An arginine on a β-strand of the heme-degrading monooxygenase HmoA, from Actinomycetes, marks a site where polar strand residues adjoin a helical surface of alanine, isoleucine and threonine. The designs compared here are variants of an 89-residue minibinder directed at that site. Every structure and every outcome described is computed, and none is measured.

Target sequence: MIRHIVLFKLAADDDAQRRDDAHEIAARLTALETQIPGIQSIRVDRDLGLVDGHWDVALVSEHDDNAALEAYQVHPAHKEAAAFIATVISDRAVVDYSI

Starting design: SAAEGARDLDELEARLREKGIPGDPASLELVAALRNRIQLYGEGRADKASHDRVASAAQAFIKKFRGPDITAIILNIAGATGLNSLFYI

Modelled complex:
Amino acid sequence: MIRHIVLFKLAADDDAQRRDDAHEIAARLTALETQIPGIQSIRVDRDLGLVDGHWDVALVSEHDDNAALEAYQVHPAHKEAAAFIATVISDRAVVDYSI
Amino acid sequence: SAAEGARDLDELEARLREKGIPGDPASLELVAALRNRIQLYGEGRADKASHDRVASAAQAFIKKFRGPDITAIILNIAGATGLNSLFYI
Repeated sequence: MIRHIVLFKLAADDDAQRRDDAHEIAARLTALETQIPGIQSIRVDRDLGLVDGHWDVALVSEHDDNAALEAYQVHPAHKEAAAFIATVISDRAVVDYSI
Repeated sequence: SAAEGARDLDELEARLREKGIPGDPASLELVAALRNRIQLYGEGRADKASHDRVASAAQAFIKKFRGPDITAIILNIAGATGLNSLFYI
């Protein structure tokens, strides 16, 4: 099984816009669980906002193997979510590891 | 594939014209970077430099214009030309 972790930095400076963007990222990514076969689990959670320099949003998902993770990445529903997310983030970091 | 990327680039250029921005410096560099990447990918010569050029051009364009519809086309071209790591989420 593969755990897929993505951290996002939000691009907006305004607190209300940042909250709305984080909510929209979470809504779009968690909706994929019912749209894409083979996602074992998916969670999207916001940083506590207590430490300067922390990233803003975390995605954690689990997939059966590398083929399942590749299928997730290329799925039309995922591409649609990624296109939106690209418009509201300034950076991302990714790690994939075996569990 | 390079052929899929070329078709999506034609669509991208049409969308830029509809938006009234085909001559904007960010639009021109985006199209140039993507065209270069498509050519290199089709020749088996896609490299880090063409990857980084697309990434920079896409970031600048999205920051300036913020179009989810145009961004989706950019991501399709990226996927068709082996830049999945650029928008790997």

In the starting model, binder Ile62, Thr71, Leu75 and Phe87 lie against the target helix that carries Ala82, Ala83, Ala86 and Thr87. The binder's C-terminal loop makes backbone hydrogen bonds with the strand arginine, target Arg92, and ends near target His4 and Gln73. Each candidate is made from, and compared with, the best design so far, called the baseline. Substitutions always refer to the binder.

Candidate 1, L86M, scores about level with the starting design. Binder Leu86, in the terminal loop, hydrogen bonds to target Arg92 through its backbone, and methionine does the same. A main-chain contact can plausibly tolerate an exchange between hydrophobic side chains of similar size. Leucine is retained.

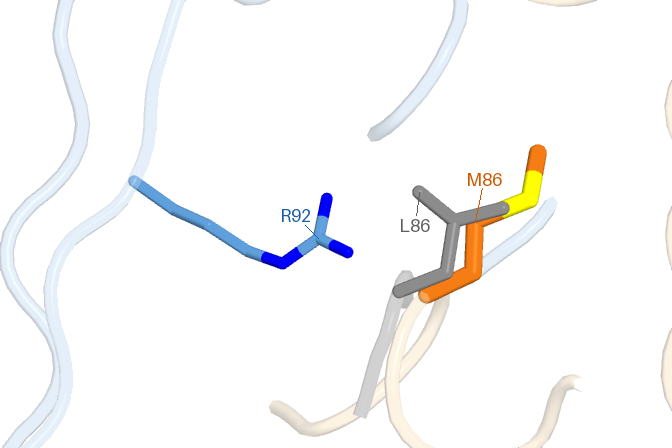
L86M beside target Arg92, with the old side chain in gray, the new one in orange and the target in blue. Dashes in these pictures mark polar contacts in a single prediction; some don't hold up in repeat predictions, and the text doesn't count them.

Candidate 2 carries R66E, which is expected to hurt binding. In the baseline, binder Arg66 reaches from a loop to hydrogen bond with the backbone of target Thr87, whereas the variant cannot be placed reliably on the target. Arginine can donate a hydrogen bond to a backbone carbonyl and glutamate cannot, which may account for the decline. Arg66 stays.

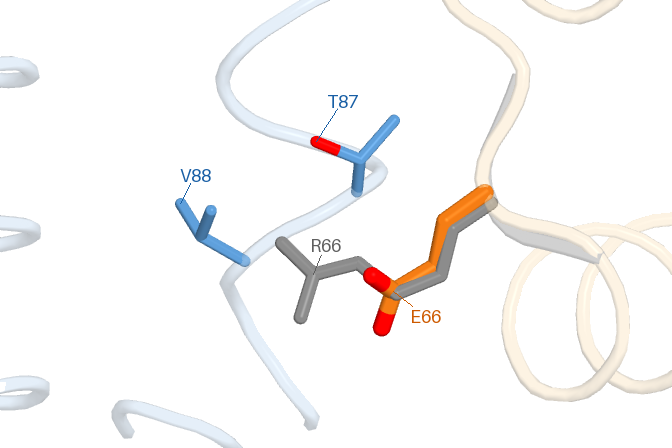
R66E near target Thr87 and Val88, with the variant superimposed on the earlier design's pose.

Candidate 3 combines R66E with I89V and scores below the baseline. Binder Ile89, the terminal residue, rests against target Phe8, Ala82 and Ile85, while its backbone hydrogen bonds to target His4, Gln73 and His78. Valine would offer less hydrophobic surface there. However, the variant's position is uncertain and R66E is unfavorable alone, so the effect of I89V is unresolved. Neither is kept.

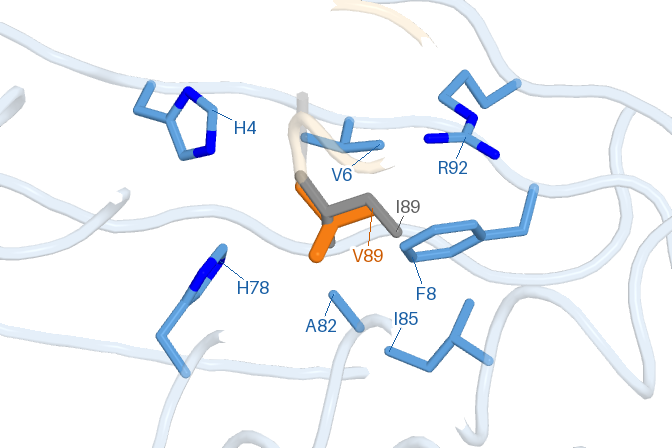
I89V among target His4, Phe8, His78, Ala82 and Ile85.

With A72W and L86E, candidate 4 scores far below the baseline. Binder Ala72, on helix 4, only grazes target Ala83, and binder Leu86 makes its backbone bond to target Arg92. No dependable arrangement emerges for the variant. Tryptophan may crowd the target helix, or glutamate may unsettle the terminal loop, but the two effects cannot be separated. Both substitutions are dropped.

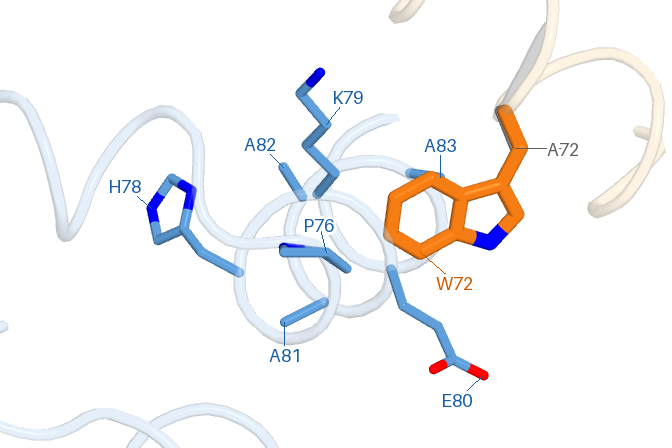
A72W near target Lys79, Ala82 and Ala83, with the variant overlaid on the earlier design's pose.

Y88F, in candidate 5, is expected to hurt binding greatly. Binder Tyr88, in the terminal loop, lies against target His4, Gln73 and Val94 and hydrogen bonds to target Asp96, while its backbone bonds to target Arg92. Phenylalanine lacks only the hydroxyl, yet the prediction no longer settles on a bound position. This suggests that the bond to Asp96 helps anchor the loop, and the tyrosine is kept.

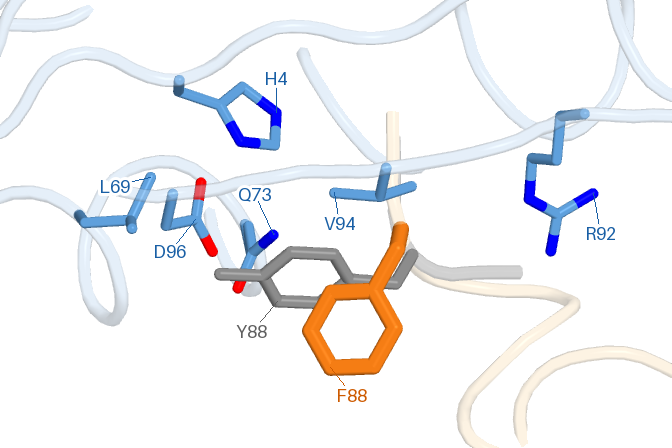
Y88F with target His4, Gln73, Val94 and Asp96.

Candidate 6 pairs Q59L with Y88E and scores below the baseline. Binder Gln59, on helix 3, has only marginal contact with target Ser90. Glutamate at position 88 removes the ring and would bring a negative charge near target Asp96, although the modelled complex is too uncertain to show this. The contacts do not explain why the decline is smaller than for Y88F. The pair is set aside.

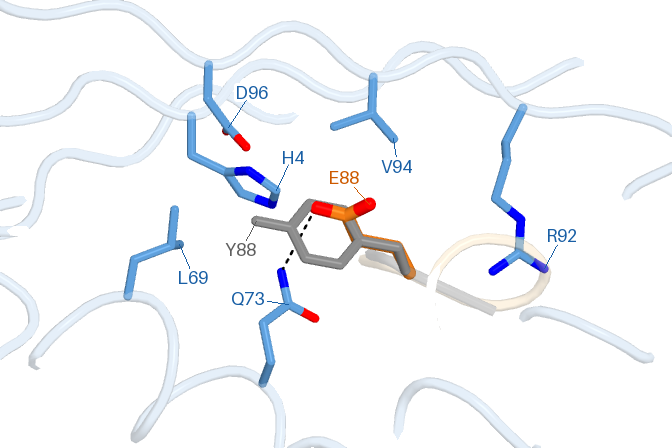
Y88E with target His4, Gln73, Arg92 and Asp96.

Candidate 7, Y88L, scores far below the baseline. Leucine is hydrophobic but has neither the ring that meets target His4 and Val94 nor a donor for target Asp96, and the variant has no well-defined placement. Taken together, the replacements at binder position 88 suggest that the site prefers a ring bearing a hydroxyl. The starting design remains the baseline.

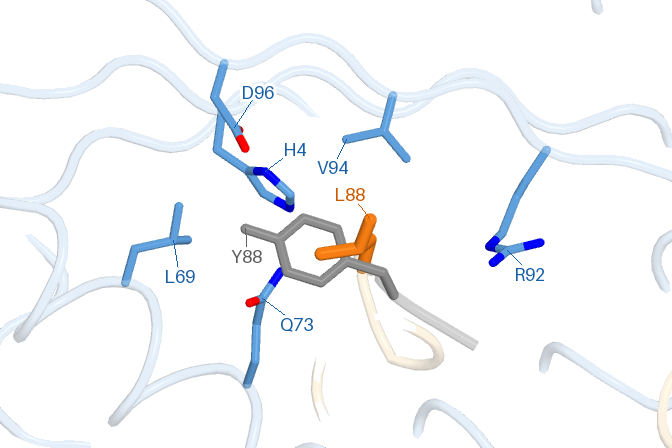
Y88L with target His4, Leu69, Val94 and Asp96.

In candidate 8, L75V is expected to help binding substantially. Binder Leu75, on helix 4, contacts target Ala82 and Ala83, whereas valine contacts target Lys79 and Ala83. Elsewhere, binder Ile89 gains packing against target His78. Alanines give a helix a low surface, and the shorter side chain may let the binder settle more closely onto it. This candidate becomes the baseline.

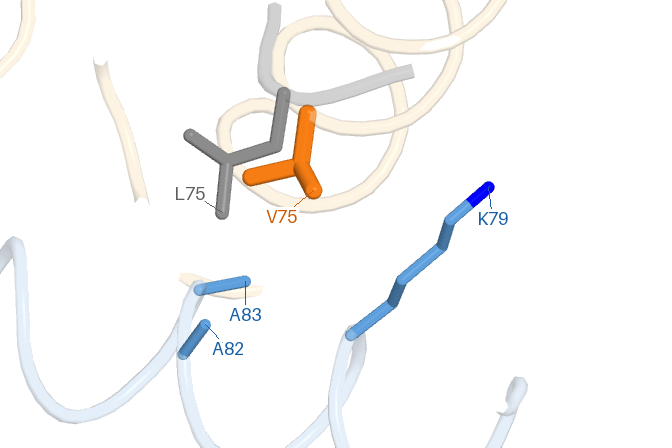
L75V opposite target Lys79, Ala82 and Ala83.

Candidate 9 adds G79S and scores above that baseline. Binder Gly79, one helical turn beyond Val75, has no persistent contact with the target, but serine forms a hydrogen bond with target Lys79. A small hydroxyl-bearing side chain suits a polar partner while adding little bulk, and the new bond is a likely source of the gain. G79S is carried forward.

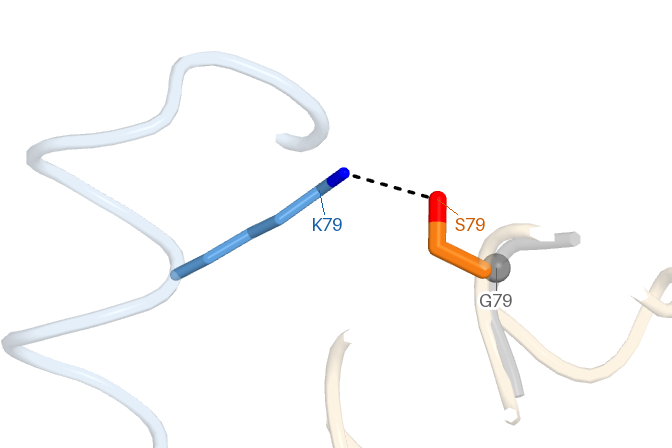
G79S beside target Lys79.

I89F, the substitution in candidate 10, is expected to help binding. Phenylalanine keeps the contacts with target Phe8, Ala82 and Ile85 and also reaches target Ile89 and Arg92. Its backbone still bonds to target His4 and Gln73 and now to Tyr72, while the bond and packing with target His78 are lost. Binder Leu86 and Tyr88 also lose their backbone bonds to target Arg92. Fuller occupation of this largely hydrophobic pocket appears to outweigh those losses, and Phe89 enters the baseline.

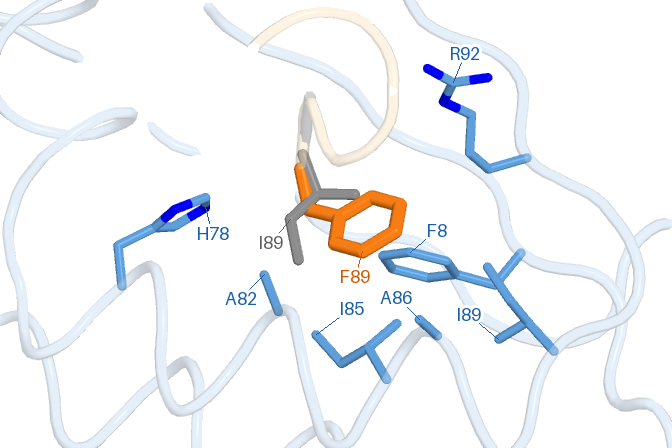
I89F among target Phe8, Ala82, Ile85, Ile89 and Arg92.

Candidate 11, I62Y, scores far below the baseline. From helix 3, binder Ile62 lies against target Ala86 and Thr87, but tyrosine keeps only Ala86. Target Thr87 also loses its hydrogen bond and packing with binder Arg66 and its contact with binder Pro68. The larger ring probably displaces this part of the binder from the end of the target helix. Isoleucine is retained.

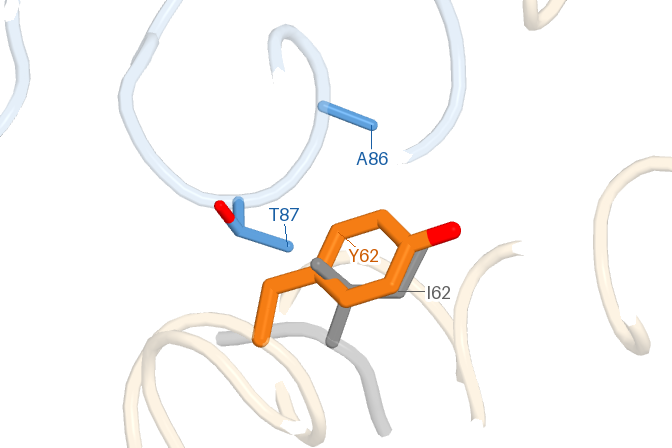
I62Y next to target Ala86 and Thr87.

Together, G67L and S85D in candidate 12 are expected to help binding. Both sit in binder loops. Position 67 only brushes target Thr87 before and after, and position 85 keeps its backbone bond to target Arg92, so the contacts do not explain the gain. Aspartate might complement the arginine's charge, or replacing glycine might stiffen the loop, but neither can be credited alone. Both join the baseline.

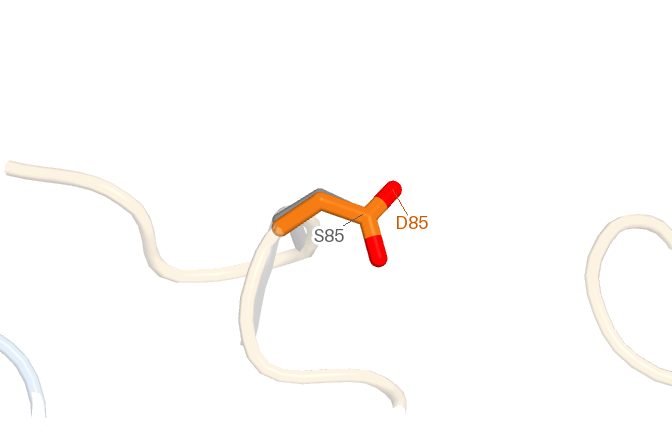
S85D, with no target residue near enough to be drawn.

Candidate 13 introduces Q59K and scores much the same as the baseline. Neither glutamine nor lysine at this helix 3 position holds a lasting contact with the target, which is consistent with the added charge making little difference. Gln59 is left in place.

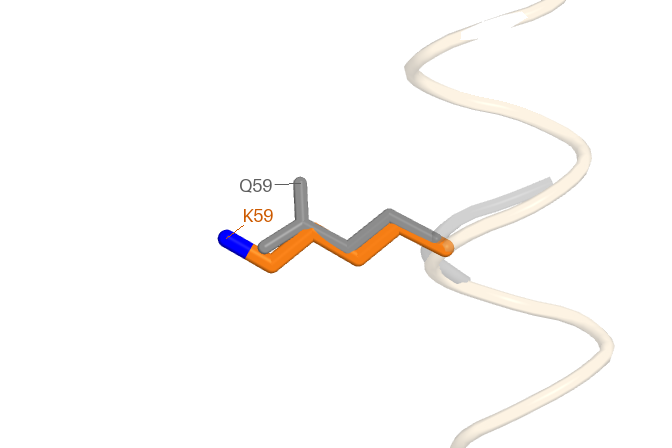
Q59K, with no target residue within drawing range.

L67N, in candidate 14, is expected to leave binding essentially unchanged. Asparagine, like leucine, makes only glancing contact with target Thr87. The gain in candidate 12 therefore seems not to require a hydrophobic side chain at binder position 67, although the removal of glycine could still matter. The baseline keeps Leu67.

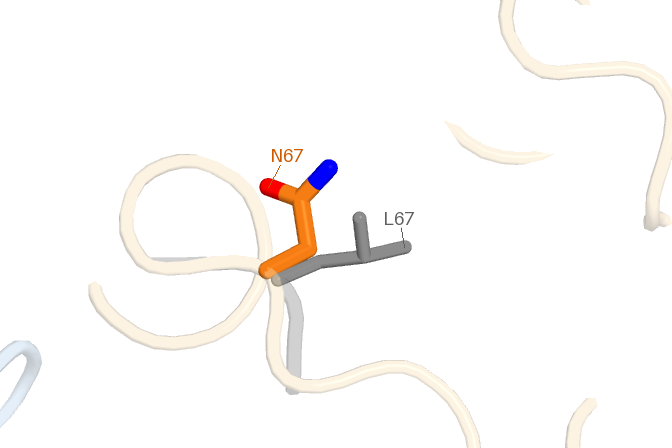
L67N, with no target residue close enough to appear.

Candidate 15, bearing L67V and N76T, scores below the baseline. Valine preserves the faint contact with target Thr87. On helix 4, binder Asn76 just reaches target Lys79, whereas threonine has no stable partner, and binder Tyr88 gains packing against target Asp96. These small shifts do not clearly explain the decline or assign it to either substitution. Neither is adopted.

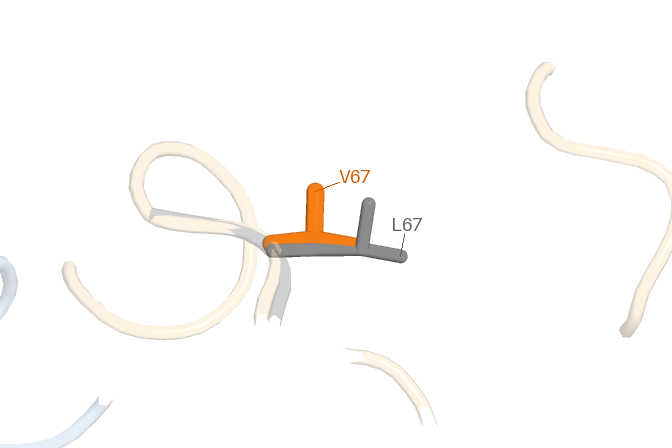
L67V, with no target residue near enough to be shown.

In candidate 16, L67V and F89H are expected to hurt binding severely. Position 67 again only skims target Thr87. Histidine at the binder's terminus still contacts target Phe8, Ala82 and Ile85 but no longer packs against target Ile89 or Arg92. It also lacks the backbone bond to target His78, which Phe89 makes in the current baseline, while binder Tyr88 regains its backbone bond to target Arg92. A smaller, more polar ring plausibly suits the pocket less well, though a contribution from L67V cannot be excluded. The baseline is unchanged.

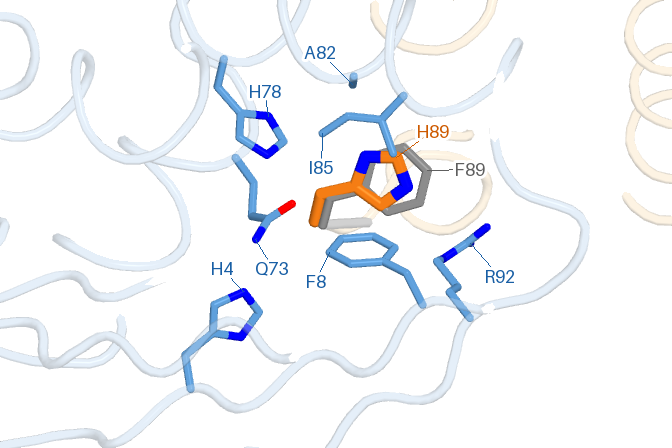
F89H among target His4, Phe8, His78, Ile85 and Arg92.

Candidate 17 combines R66E with N84S and scores far below the baseline. Binder Arg66 both hydrogen bonds to and rests against target Thr87, whereas glutamate scarcely reaches it, and binder Thr71 loses its contact with Thr87 as well. In the terminal loop, N84S removes a slight contact with target Val74. The result agrees with the effect of R66E alone in candidate 2, but N84S may add to the loss. Both are rejected.

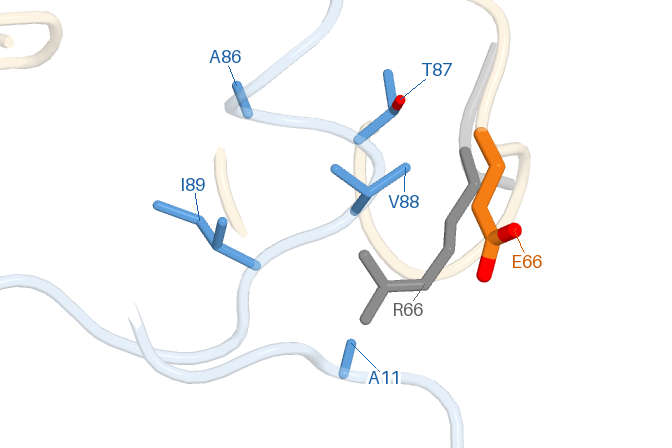
R66E near target Ala11, Ala86, Thr87 and Val88.

The best design overall is candidate 12, which carries G67L, L75V, G79S, S85D and I89F. It scores far above the starting design, and its interface is predicted with confidence.

Final design: SAAEGARDLDELEARLREKGIPGDPASLELVAALRNRIQLYGEGRADKASHDRVASAAQAFIKKFRLPDITAIIVNIASATGLNDLFYF

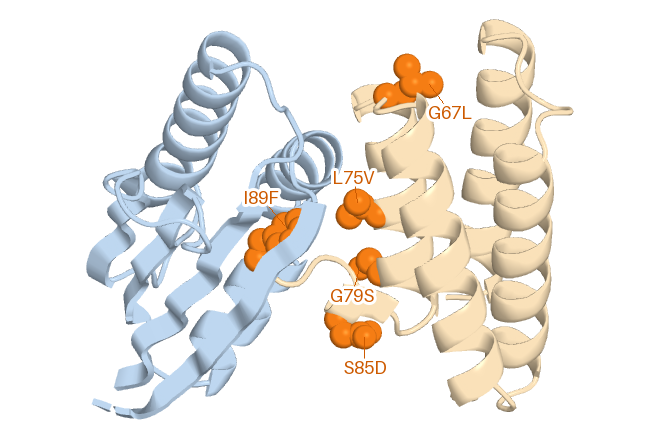
The whole final complex, with the target in pale blue, the binder in pale orange and the side chains that differ from the start as orange spheres.

The predictions favor a binder that ends in a pair of aromatic residues. Position 88 calls for tyrosine, with its ring against target His4, Gln73 and Val94 and its hydroxyl available to target Asp96. At position 89, phenylalanine is the best residue tried for the pocket formed by target Phe8, Ala82, Ile85, Ile89 and Arg92. Nearby, binder Phe87 covers target Ala86 and the backbone at binder position 85 bonds to target Arg92. Aspartate at that position is supported only in combination with G67L.

Along the target helix, the models prefer compact side chains: valine at binder position 75 against target Lys79 and Ala83, serine at position 79 to bond with that lysine, and isoleucine at position 62 against target Ala86 and Thr87. Binder Arg66 supplies a hydrogen bond to the backbone of target Thr87, with binder Pro68 and Thr71 packed around the same residue. Binder positions 59, 67 and 86 tolerate Q59K, L67N and L86M without benefit. The predictions argue against replacing binder Tyr88, placing a bulky ring at position 62 or putting glutamate at position 66. They also disfavor A72W with L86E, and L67V with either N76T or F89H, although the individual effects within those pairs remain unresolved.